# An antibody Fv against a Mesorhizobium CpXC domain-containing protein

The starting design is an antibody Fv that lays its CDR-H3 loop across the strands and helices of a CpXC domain-containing protein from Mesorhizobium.

Target sequence: MAGIRCARCNVTRYYKPAELREVIGNVTIDDVRDKVRCQQCKSREWMSAQLFHPTGEQAHTIRFRRLVQIRWEKRVIWRDE

Starting design: VH: QVQLVQSGAEVKKPGSSVKVSCKASGGNFSKLTFSWVRQAPGQGLEWMGWITPRYGNTNYAQKFQGRVIITADESSNTAYMELNSLKSEDTAVYYCAKDPNNPFDDVFSVDEDAEYIWGQGTMVTVSS VL: DIVLTQTPLSLPVSLGDQASISCRSSQSLLYSNGNSYLHWYLQKPGQSPKLLIYKASNRASGVPDRFSGSGSGTDFTLKISRVEAEDLGVYFCSQEDYDAIWTFGAGTKLELK

Co-folded model of the target and the binder:
């Protein structure tokens, strides 16, 4: 499992690494905090990420994010020449 | 695409207050974040503060702490900047700007999109 | 506090010239991810600033390829390969710190000789 945390706002979310990779790309866990920003305080510096294997009790108490859908939106840009 | 439209020019007396509006369209307001920046005539740009409308969190430049109030109203898709105790040196064009925010979760964003969009500016003149 | 120093403050050019504008930061803007959060804007008379370059070297959407940015850490350069009339105005560098506070350089006025 991958945990992403903003230490300033004291918020944490947990993901399956394969599903997180679909969203933010194929990066190492050490690099994942460099791609992620807290929406509450806008911090990059206070971001951290860790990999761990949940134990039996952790597996019952930790609520995991489930990737449901990635939607792509077309953006069209014009200029005069 | 997001567009930001600001309220009209204002003429104010010293000691009064001004509240500038910034209406967003063409996007999801709850996913936007806003900064306010001012520019005195013939001068450079000066950051005033930001707001995260979904969370109501603000951060103000030290210079404006205690005089500026930045708010947002999701029902009208509008951000506001109020500057109190106006002085002549507060004469400036006031801009709202959207900074990058590409959320992938309720509390986290991907930091790869640099979509900085500015409103047209609001001239505030403070004179006696 | 981070200070951005732009040089030159005024840059007279002829149309078709190359132009080069420098921005120097009092502190390194280099993050551990290899990015420098240094941006370039163009402000034309009577208009709001418009983003040209973000994170030192990336062109914003719709910006012509005659604009290029380079640099990392403390020293940054914006180049225009062939100046056109629509490029005239004031160029600002800006940075975003760890608390999302923006600071700006004083500006470089690109103007006709």
């Amino acid at each position: 499992m991958a945990g992403i945390r903003c230490a300033r706002c004291n918020v944490t979310r947990y993901y399956k690494p394969a599903e997180l990779r679909e969203v933010i790309g194929n990066v190492t866990i050490d690099d994942v905090r460099d791609k992620v920003r807290c929406q509450q305080c806008k911090s990059r510096e206070w971001m951290s990420a860790q990999l761990f294997h949940p134990t039996g009790e952790q597996a019952h108490t930790i609520r995991f994010r489930r990737l449901v859908q990635i939607r792509w939106e077309k953006r069209v840009i014009w200029r005069d020449e | 695409q997001v567009q930001l439209v600001q309220s009209g020019a204002e003429v104010k007396k010293p000691g009064s207050s001004v509240k500038v509006s910034c209406k967003a369209s063409g996007g999801n307001f709850s996913k936007l974040t806003f900064s306010w920046v001012r520019q005195a005539p013939g001068q450079g740009l000066e950051w005033m503060g930001w707001i995260t409308p979904r969370y109501g969190n603000t951060n103000y430049a030290q210079k404006f702490q205690g005089r500026v109030i930045i708010t947002a109203d999701e029902s009208s898709n509008t951000a506001y900047m109020e500057l109190n105790s106006l002085k002549s040196e507060d004469t400036a064009v006031y801009y709202c700007a959207k900074d990058p925010n590409n959320p992938f979760d309720d509390v986290f964003s991907v930091d790869e999109d640099a979509e900085y969009i500015w409103g047209q500016g609001t001239m505030v003149t403070v004179s006696s | 506090d981070i200070v951005l120093t732009q040089t030159p403050l005024s840059l007279p050019v002829s149309l078709g010239d190359q132009a080069s504008i420098s921005c120097r930061s009092s502190q390194s803007l280099l993050y551990s991810n290899g990015n420098s959060y240094l941006h370039w804007y163009l402000q034309k008379p009577g208009q709001s600033p418009k983003l040209l370059i973000y994170k030192a070297s990336n062109r914003a959407s719709g910006v012509p390829d005659r604009f290029s940015g380079s640099g990392s850490g403390t020293d940054f350069t914006l180049k225009i390969s062939r100046v056109e009339a629509e490029d005239l105005g004031v160029y600002f560098c800006s940075q975003e710190d760890y608390d999302a506070i923006w600071t700006f350089g004083a500006g470089t006025k690109l103007e006709l000789k």

Antibody residues carry H: (heavy chain) or L: (light chain), and target residues have no prefix. Numbering is sequential along each chain.

H:Phe104 and H:Phe108 rest on a largely hydrophobic surface, while the CDR-H3 backbone hydrogen-bonds to Lys35, Arg37 and Gln39. Around them, acidic antibody residues pair with target arginines and lysines. Every structure here, like every gain, loss or neutral effect, is computed rather than measured.

Each variant is made from the working design, the best so far, and compared with it. Mutations carry forward only where stated.

## CDR-L3, CDR-H3 and their neighbours

Problem: What does L:p.Asp99Ala do?

Solution: It is predicted to be harmless. Alanine gives up the salt bridge to Arg8 and finds no lasting replacement, suggesting that this charge pair contributes little.

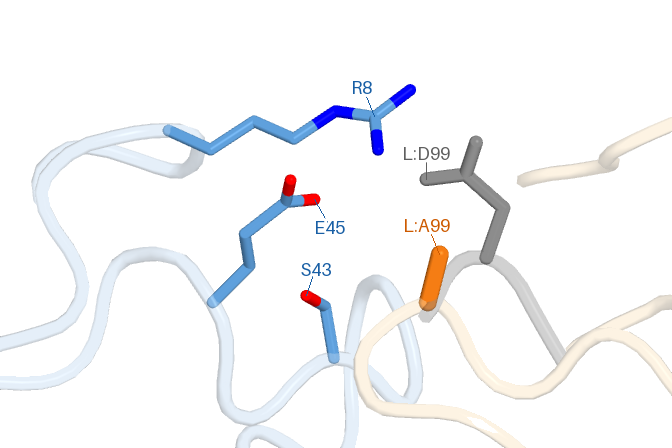
L:p.Asp99Ala is shown near Arg8, Ser43 and Glu45, with the old side chain gray, the new one orange and target residues blue. Dashes in these pictures mark polar contacts in a single prediction; the description keeps to bonds found in a majority of the models.

Problem: How does H:p.Phe108Gln/L:p.Asp99Glu fare?

Solution: It scores far below the working design and cannot be placed reliably on the target. H:Phe108 originally contacts Ile4, Arg5, Val11, Arg13, Val36 and Met47, while L:Asp99 pairs with Arg8. Glutamate preserves the charge, so losing the hydrophobic ring is the likelier cause, though neither mutation is tested alone.

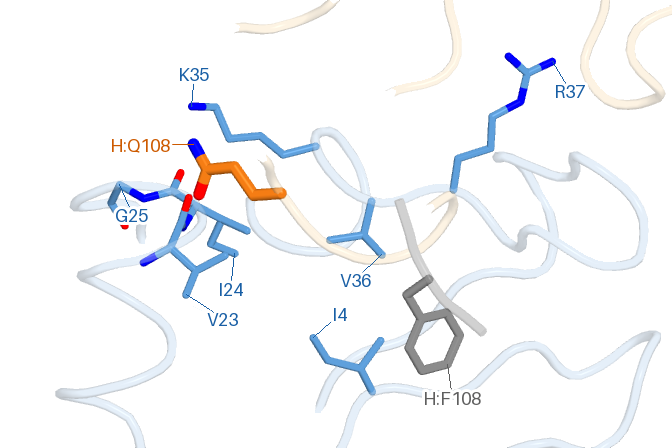
H:p.Phe108Gln is laid onto the earlier pose, near Ile4, Ile24 and Val36.

Problem: What follows from L:p.Ser32Asn/L:p.Glu96Pro?

Solution: The variant scores about level. L:Ser32's hydrogen bond to Asp34 disappears, as do L:Glu96's salt bridges to Arg37 and Arg44. The pose shifts and L:Asp97 takes over both arginines, which may compensate.

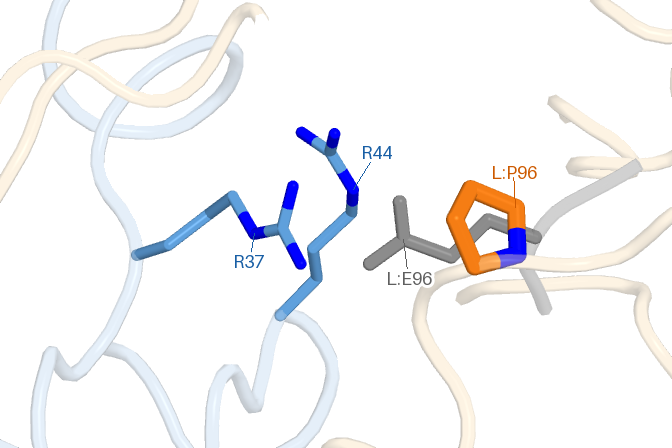
L:p.Glu96Pro appears with Arg37 and Arg44.

Problem: How does H:p.Asn57Thr/H:p.Val107Asp compare?

Solution: The calculation favors it, and it becomes the working design. H:Thr57 loses asparagine's hydrogen bond to the Gln40 backbone. H:Asp107 keeps valine's Val11 contact and backbone bond to Gln39, but now forms a salt bridge with Arg13, replacing H:Asp106 in that role. An acid may be better placed here, although the result belongs to both mutations.

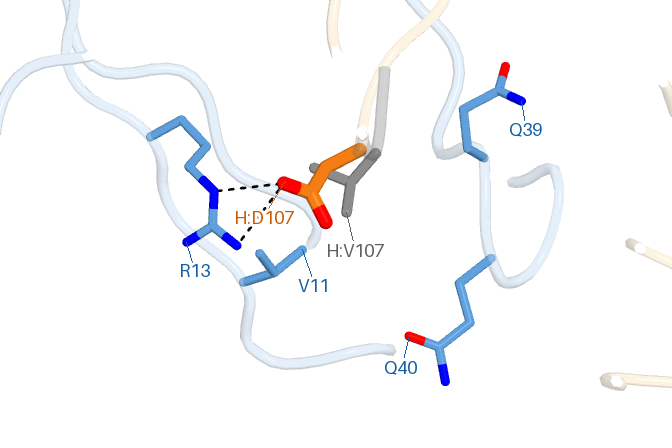
H:p.Val107Asp is shown with Val11, Arg13 and Gln39.

Problem: What is the effect of H:p.Pro100Ser/H:p.Asp105Ser?

Solution: It is predicted to be harmful. H:Ser105 still hydrogen-bonds to Tyr15 but lacks aspartate's packing there and its salt bridge to Arg65. H:Pro100 only grazes Arg37, and its replacement has no stable contact. Lost charge pairing or a looser loop could be responsible.

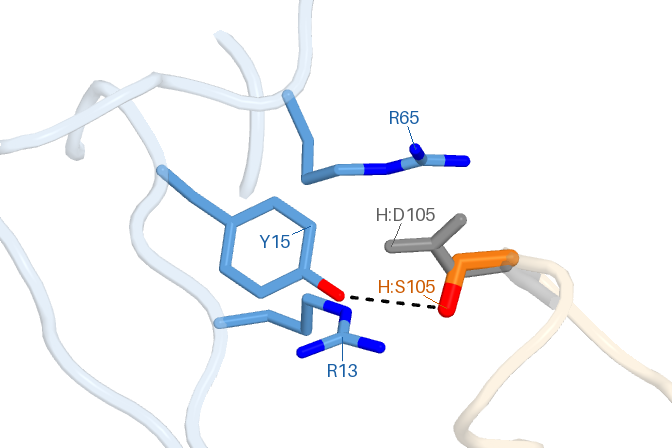
H:p.Asp105Ser appears with Arg13, Tyr15 and Arg65.

## The heavy chain beside Gln39 to Lys42

Problem: Where does H:p.Ser35Phe/H:p.Thr57Arg stand?

Solution: It is roughly equal by the score. Where threonine only brushes Gln40, H:Arg57 hydrogen-bonds to it and lies against it and Cys41. H:Phe35 loses serine's faint contact with Lys42. Added contacts need not improve a design.

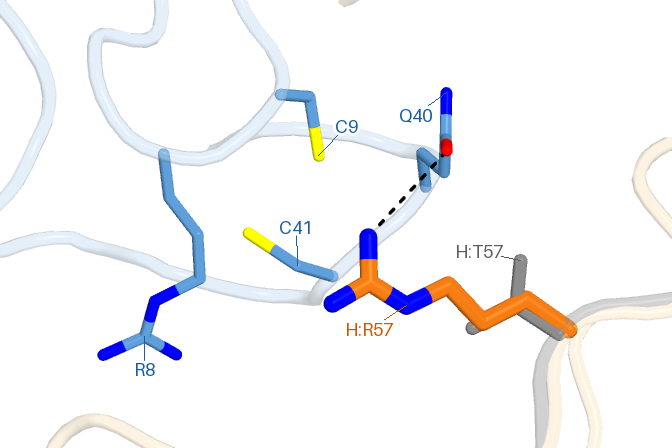
H:p.Thr57Arg is drawn with Arg8, Gln40 and Cys41.

Problem: What does H:p.Tyr55Gln change?

Solution: Its predicted effect is neutral. Glutamine retains tyrosine's contact with Gln40 but not Gln39, and H:Thr57 gains a bond to the Gln40 backbone. The ring appears dispensable.

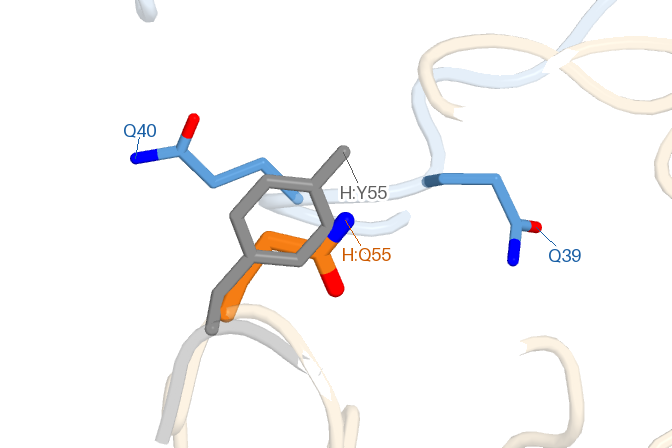
H:p.Tyr55Gln appears with Gln39 and Gln40.

## CDR-H3 and the light-chain flank

Problem: How does H:p.Phe108Tyr fare?

Solution: The calculation disfavors it. Tyrosine adds hydrogen bonds to the backbone of Ile4, Cys6 and Val11 and keeps phenylalanine's packing, except against Val11. Nearby, H:Ser109 loses its bond to Gln39. Burying a hydroxyl may cost more than the new bonds repay.

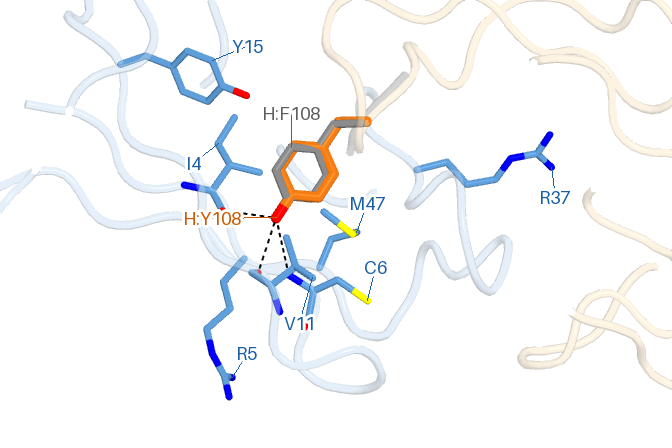
H:p.Phe108Tyr is shown with Ile4, Cys6, Val11 and Met47.

Problem: What happens with H:p.Val110Glu?

Solution: It is far inferior by the score, and no dependable pose emerges. Valine sits against Ile24, so a charged side chain probably suits this hydrophobic spot poorly, even on a target rich in basic residues.

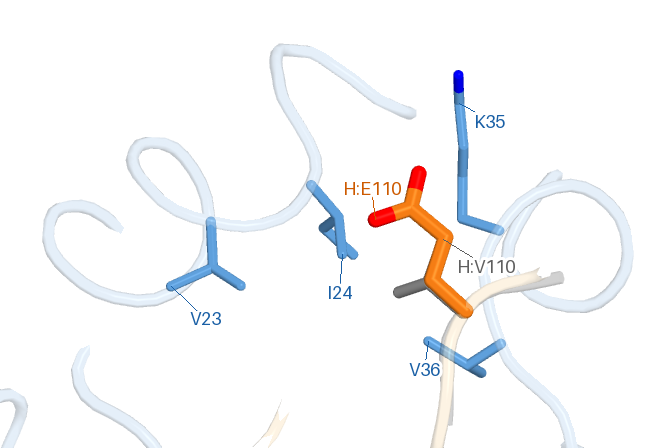
H:p.Val110Glu is drawn with Val23, Ile24, Lys35 and Val36.

Problem: What does H:p.Val110Ile/L:p.Tyr98Asp do?

Solution: It is predicted to be helpful, and both mutations carry forward. H:Ile110 keeps the Ile24 contact and also reaches Lys35. L:Asp98 trades tyrosine's packing against Glu45 for a salt bridge to Arg44 and backbone hydrogen bonds with Arg37 and Arg44. Fuller packing, better charge matching or both may contribute.

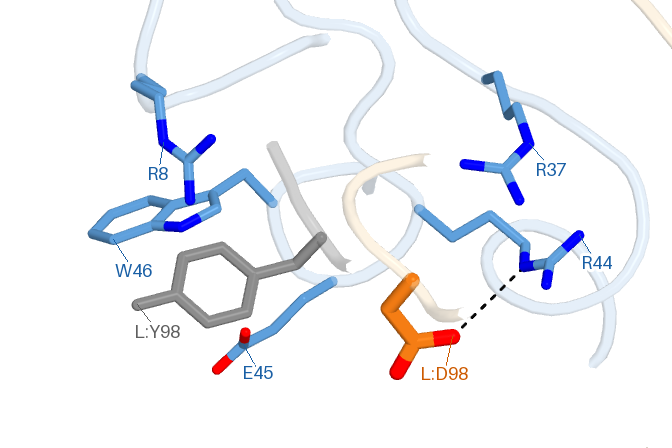
L:p.Tyr98Asp appears with Arg8, Arg37, Arg44 and Glu45.

Problem: How does L:p.Tyr31Trp/L:p.Asn33Val compare?

Solution: The calculation has no clear preference. L:Trp31 keeps tyrosine's contact with Arg44 and extends to Asp34, while L:Val33 loses asparagine's packing and hydrogen bond at Asp34. The effects may cancel, or both may be small.

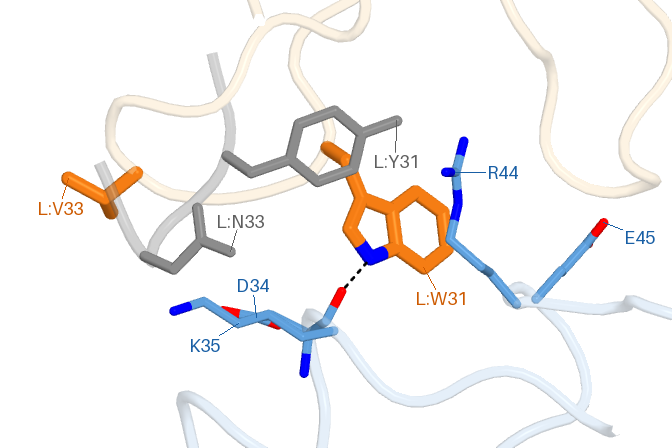
L:p.Tyr31Trp/L:p.Asn33Val is shown with Asp34, Lys35 and Arg44.

## CDR-H2 and the surrounding rim

Problem: What is the effect of H:p.Tyr55Asn?

Solution: It scores above the working design and replaces it. Tyrosine's packing against Gln39 and Gln40 goes, and asparagine has no persistent target contact. Elsewhere, H:Thr52 switches from packing to hydrogen bonding with Lys42, and L:Asn35 and L:Lys55 engage Asp34. The benefit may be indirect, but local contacts do not explain why asparagine helps when glutamine, in an earlier working design, is neutral.

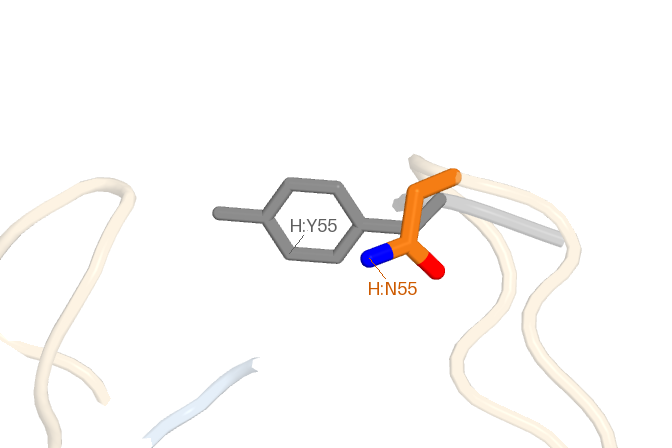
H:p.Tyr55Asn is shown with the old binder laid onto the new pose.

Problem: Where does H:p.Trp50Glu/H:p.Pro103His stand?

Solution: It is strongly disfavored by the calculation. Tryptophan lies against Lys42, whereas H:Glu50 hardly reaches it, and H:Thr33 loses that lysine too. H:His103 turns proline's marginal contact with Gln39 into packing and a hydrogen bond. Disrupted packing around Lys42 is a plausible cause, though removing proline may also unsettle the loop.

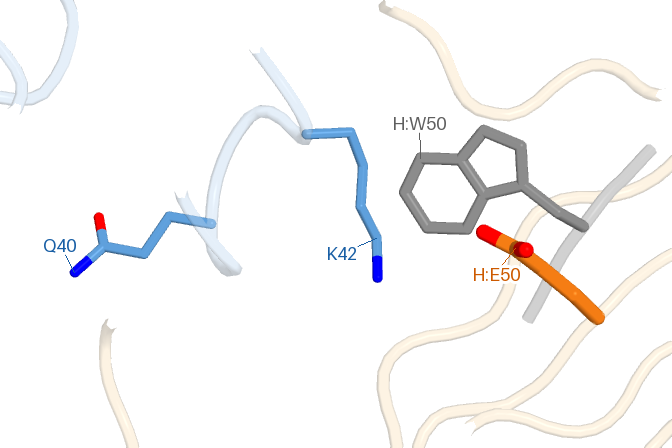
H:p.Trp50Glu appears with Gln40 and Lys42.

Problem: What follows from L:p.Ala100Leu?

Solution: The mutation is predicted to be harmless. Leucine touches Lys42 as alanine does, so the extra bulk seems tolerated without benefit.

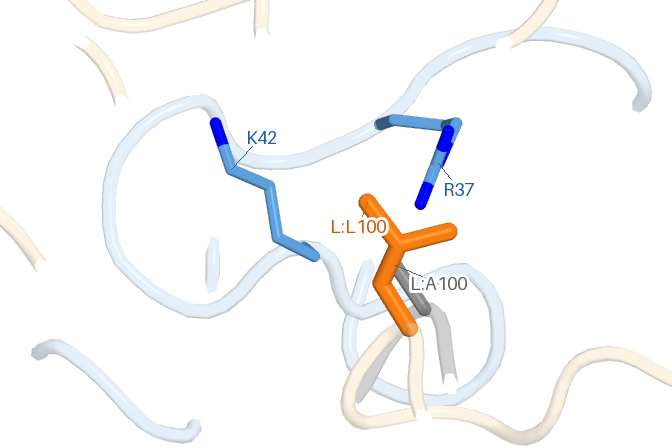
L:p.Ala100Leu is drawn with Arg37 and Lys42.

Problem: How does L:p.Lys55Asp fare?

Solution: It scores about the same. Reversing the charge removes the salt bridge to Asp34, and L:Asn35 loses its bond there too. These links may be worth little, as is common where water competes for polar groups.

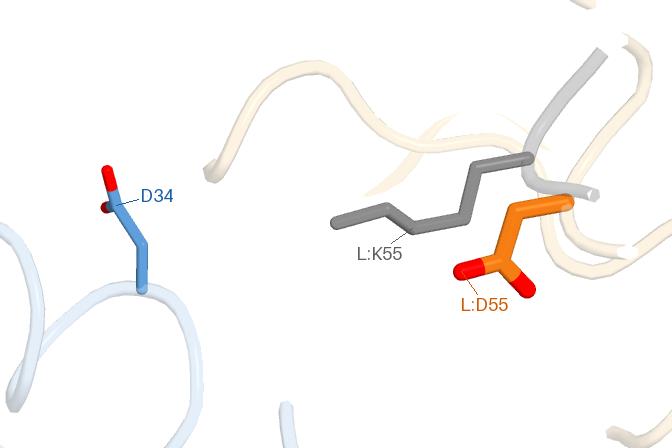
L:p.Lys55Asp is shown with Asp34.

Problem: What does H:p.Lys31Ser change?

Solution: It is neither favored nor disfavored. This position's backbone hydrogen bond to Gln39 disappears, but H:Ser109 gains a bond to the same glutamine, possibly offsetting the loss.

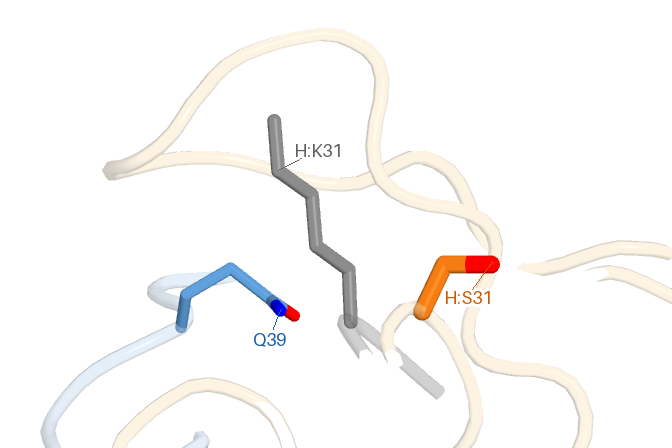
H:p.Lys31Ser appears with Gln39.

## CDR-H3 around Tyr15

Problem: What happens with H:p.Phe104Lys/L:p.Asn35Arg?

Solution: The variant is inferior by the score. H:Phe104 spans Ile4, Tyr15, Leu20, Ile24 and Val36, whereas lysine reaches only Val23 and Ile24. L:Arg35 loses asparagine's hydrogen bond to Asp34. That bond also vanishes in the neutral L:p.Lys55Asp variant, so exchanging the ring for a charge is the likelier cause.

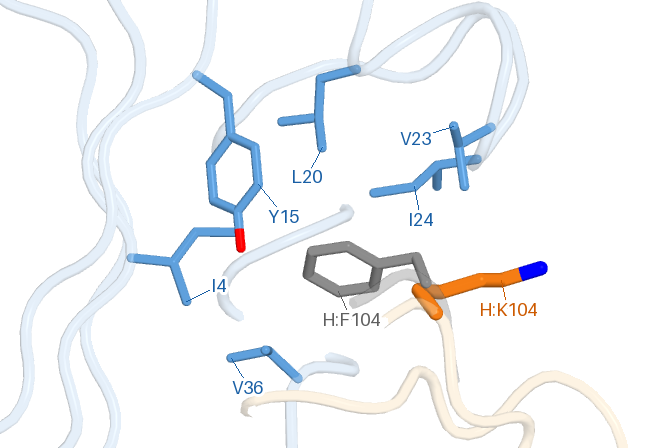
H:p.Phe104Lys is drawn with Tyr15, Leu20, Val23 and Ile24.

Problem: How does H:p.Asp105Trp/H:p.Asp107Tyr compare?

Solution: It is predicted to be very harmful. H:Trp105 still rests against Tyr15 but loses the hydrogen bond to it and the salt bridge to Arg65. H:Tyr107 keeps the Val11 and Gln39 contacts, replacing the Arg13 salt bridge with packing and a hydrogen bond. Together, these bulky neutral rings seem poor substitutes for acids facing arginines.

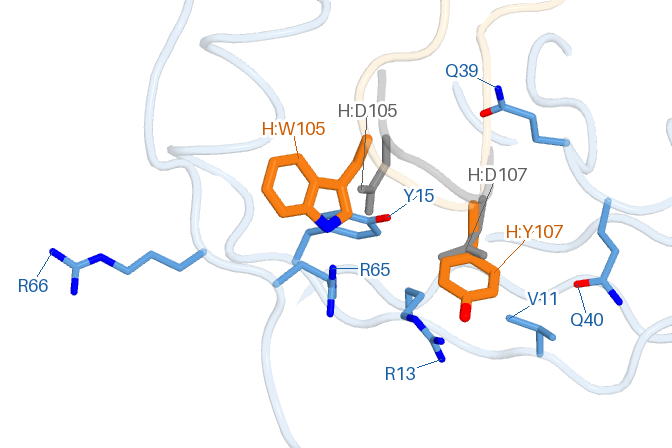
H:p.Asp105Trp/H:p.Asp107Tyr is shown with Val11, Arg13, Tyr15 and Arg65.

## The whole interface

The best design overall carries H:p.Tyr55Asn/H:p.Asn57Thr/H:p.Val107Asp/H:p.Val110Ile/L:p.Tyr98Asp. It scores far above the start, and its interface is predicted with confidence.

Final design: VH: QVQLVQSGAEVKKPGSSVKVSCKASGGNFSKLTFSWVRQAPGQGLEWMGWITPRNGTTNYAQKFQGRVIITADESSNTAYMELNSLKSEDTAVYYCAKDPNNPFDDDFSIDEDAEYIWGQGTMVTVSS VL: DIVLTQTPLSLPVSLGDQASISCRSSQSLLYSNGNSYLHWYLQKPGQSPKLLIYKASNRASGVPDRFSGSGSGTDFTLKISRVEAEDLGVYFCSQEDDDAIWTFGAGTKLELK

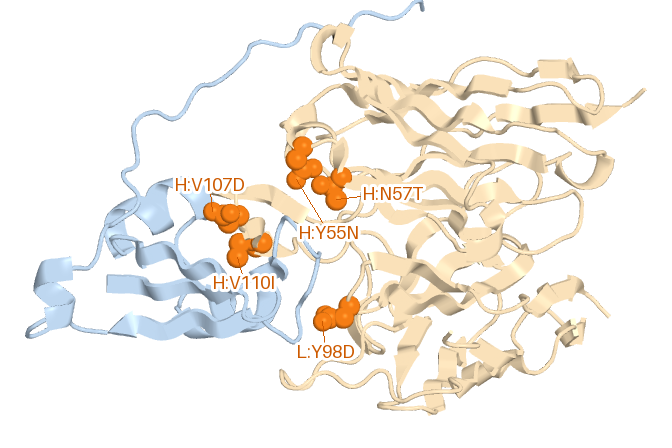
The final complex is shown with the target pale blue, the binder pale orange and side chains that differ from the start as orange spheres.

The predictions favor a hydrophobic centre on CDR-H3: H:Phe104 against Tyr15, Leu20 and Ile24, H:Phe108 against Ile4, Val11 and Met47, and H:Ile110 against Ile24 and Lys35. Backbone bonds to Lys35, Arg37 and Gln39 align this loop with the target.

Around that centre they favor acids facing arginines, with H:Asp105 and H:Asp106 at Arg65, H:Asp107 at Arg13, H:Asp111 at Arg44, and L:Asp98 at Arg8 in the final model. They also favor H:Asn55 over tyrosine and appear to favor keeping H:Trp50 against Lys42. Much of this evidence comes from paired mutations or contacts alone, so individual contributions remain uncertain.

The clearest things to avoid are a hydroxyl on H:Phe108 and an acid in place of H:Ile110. Paired mutations also argue against polar replacements for H:Phe104, H:Phe108 or H:Trp50, and against removing the charges of H:Asp105 and H:Asp107. Rim residues such as H:Lys31, L:Lys55, L:Asp99 and L:Ala100 can change with little predicted effect.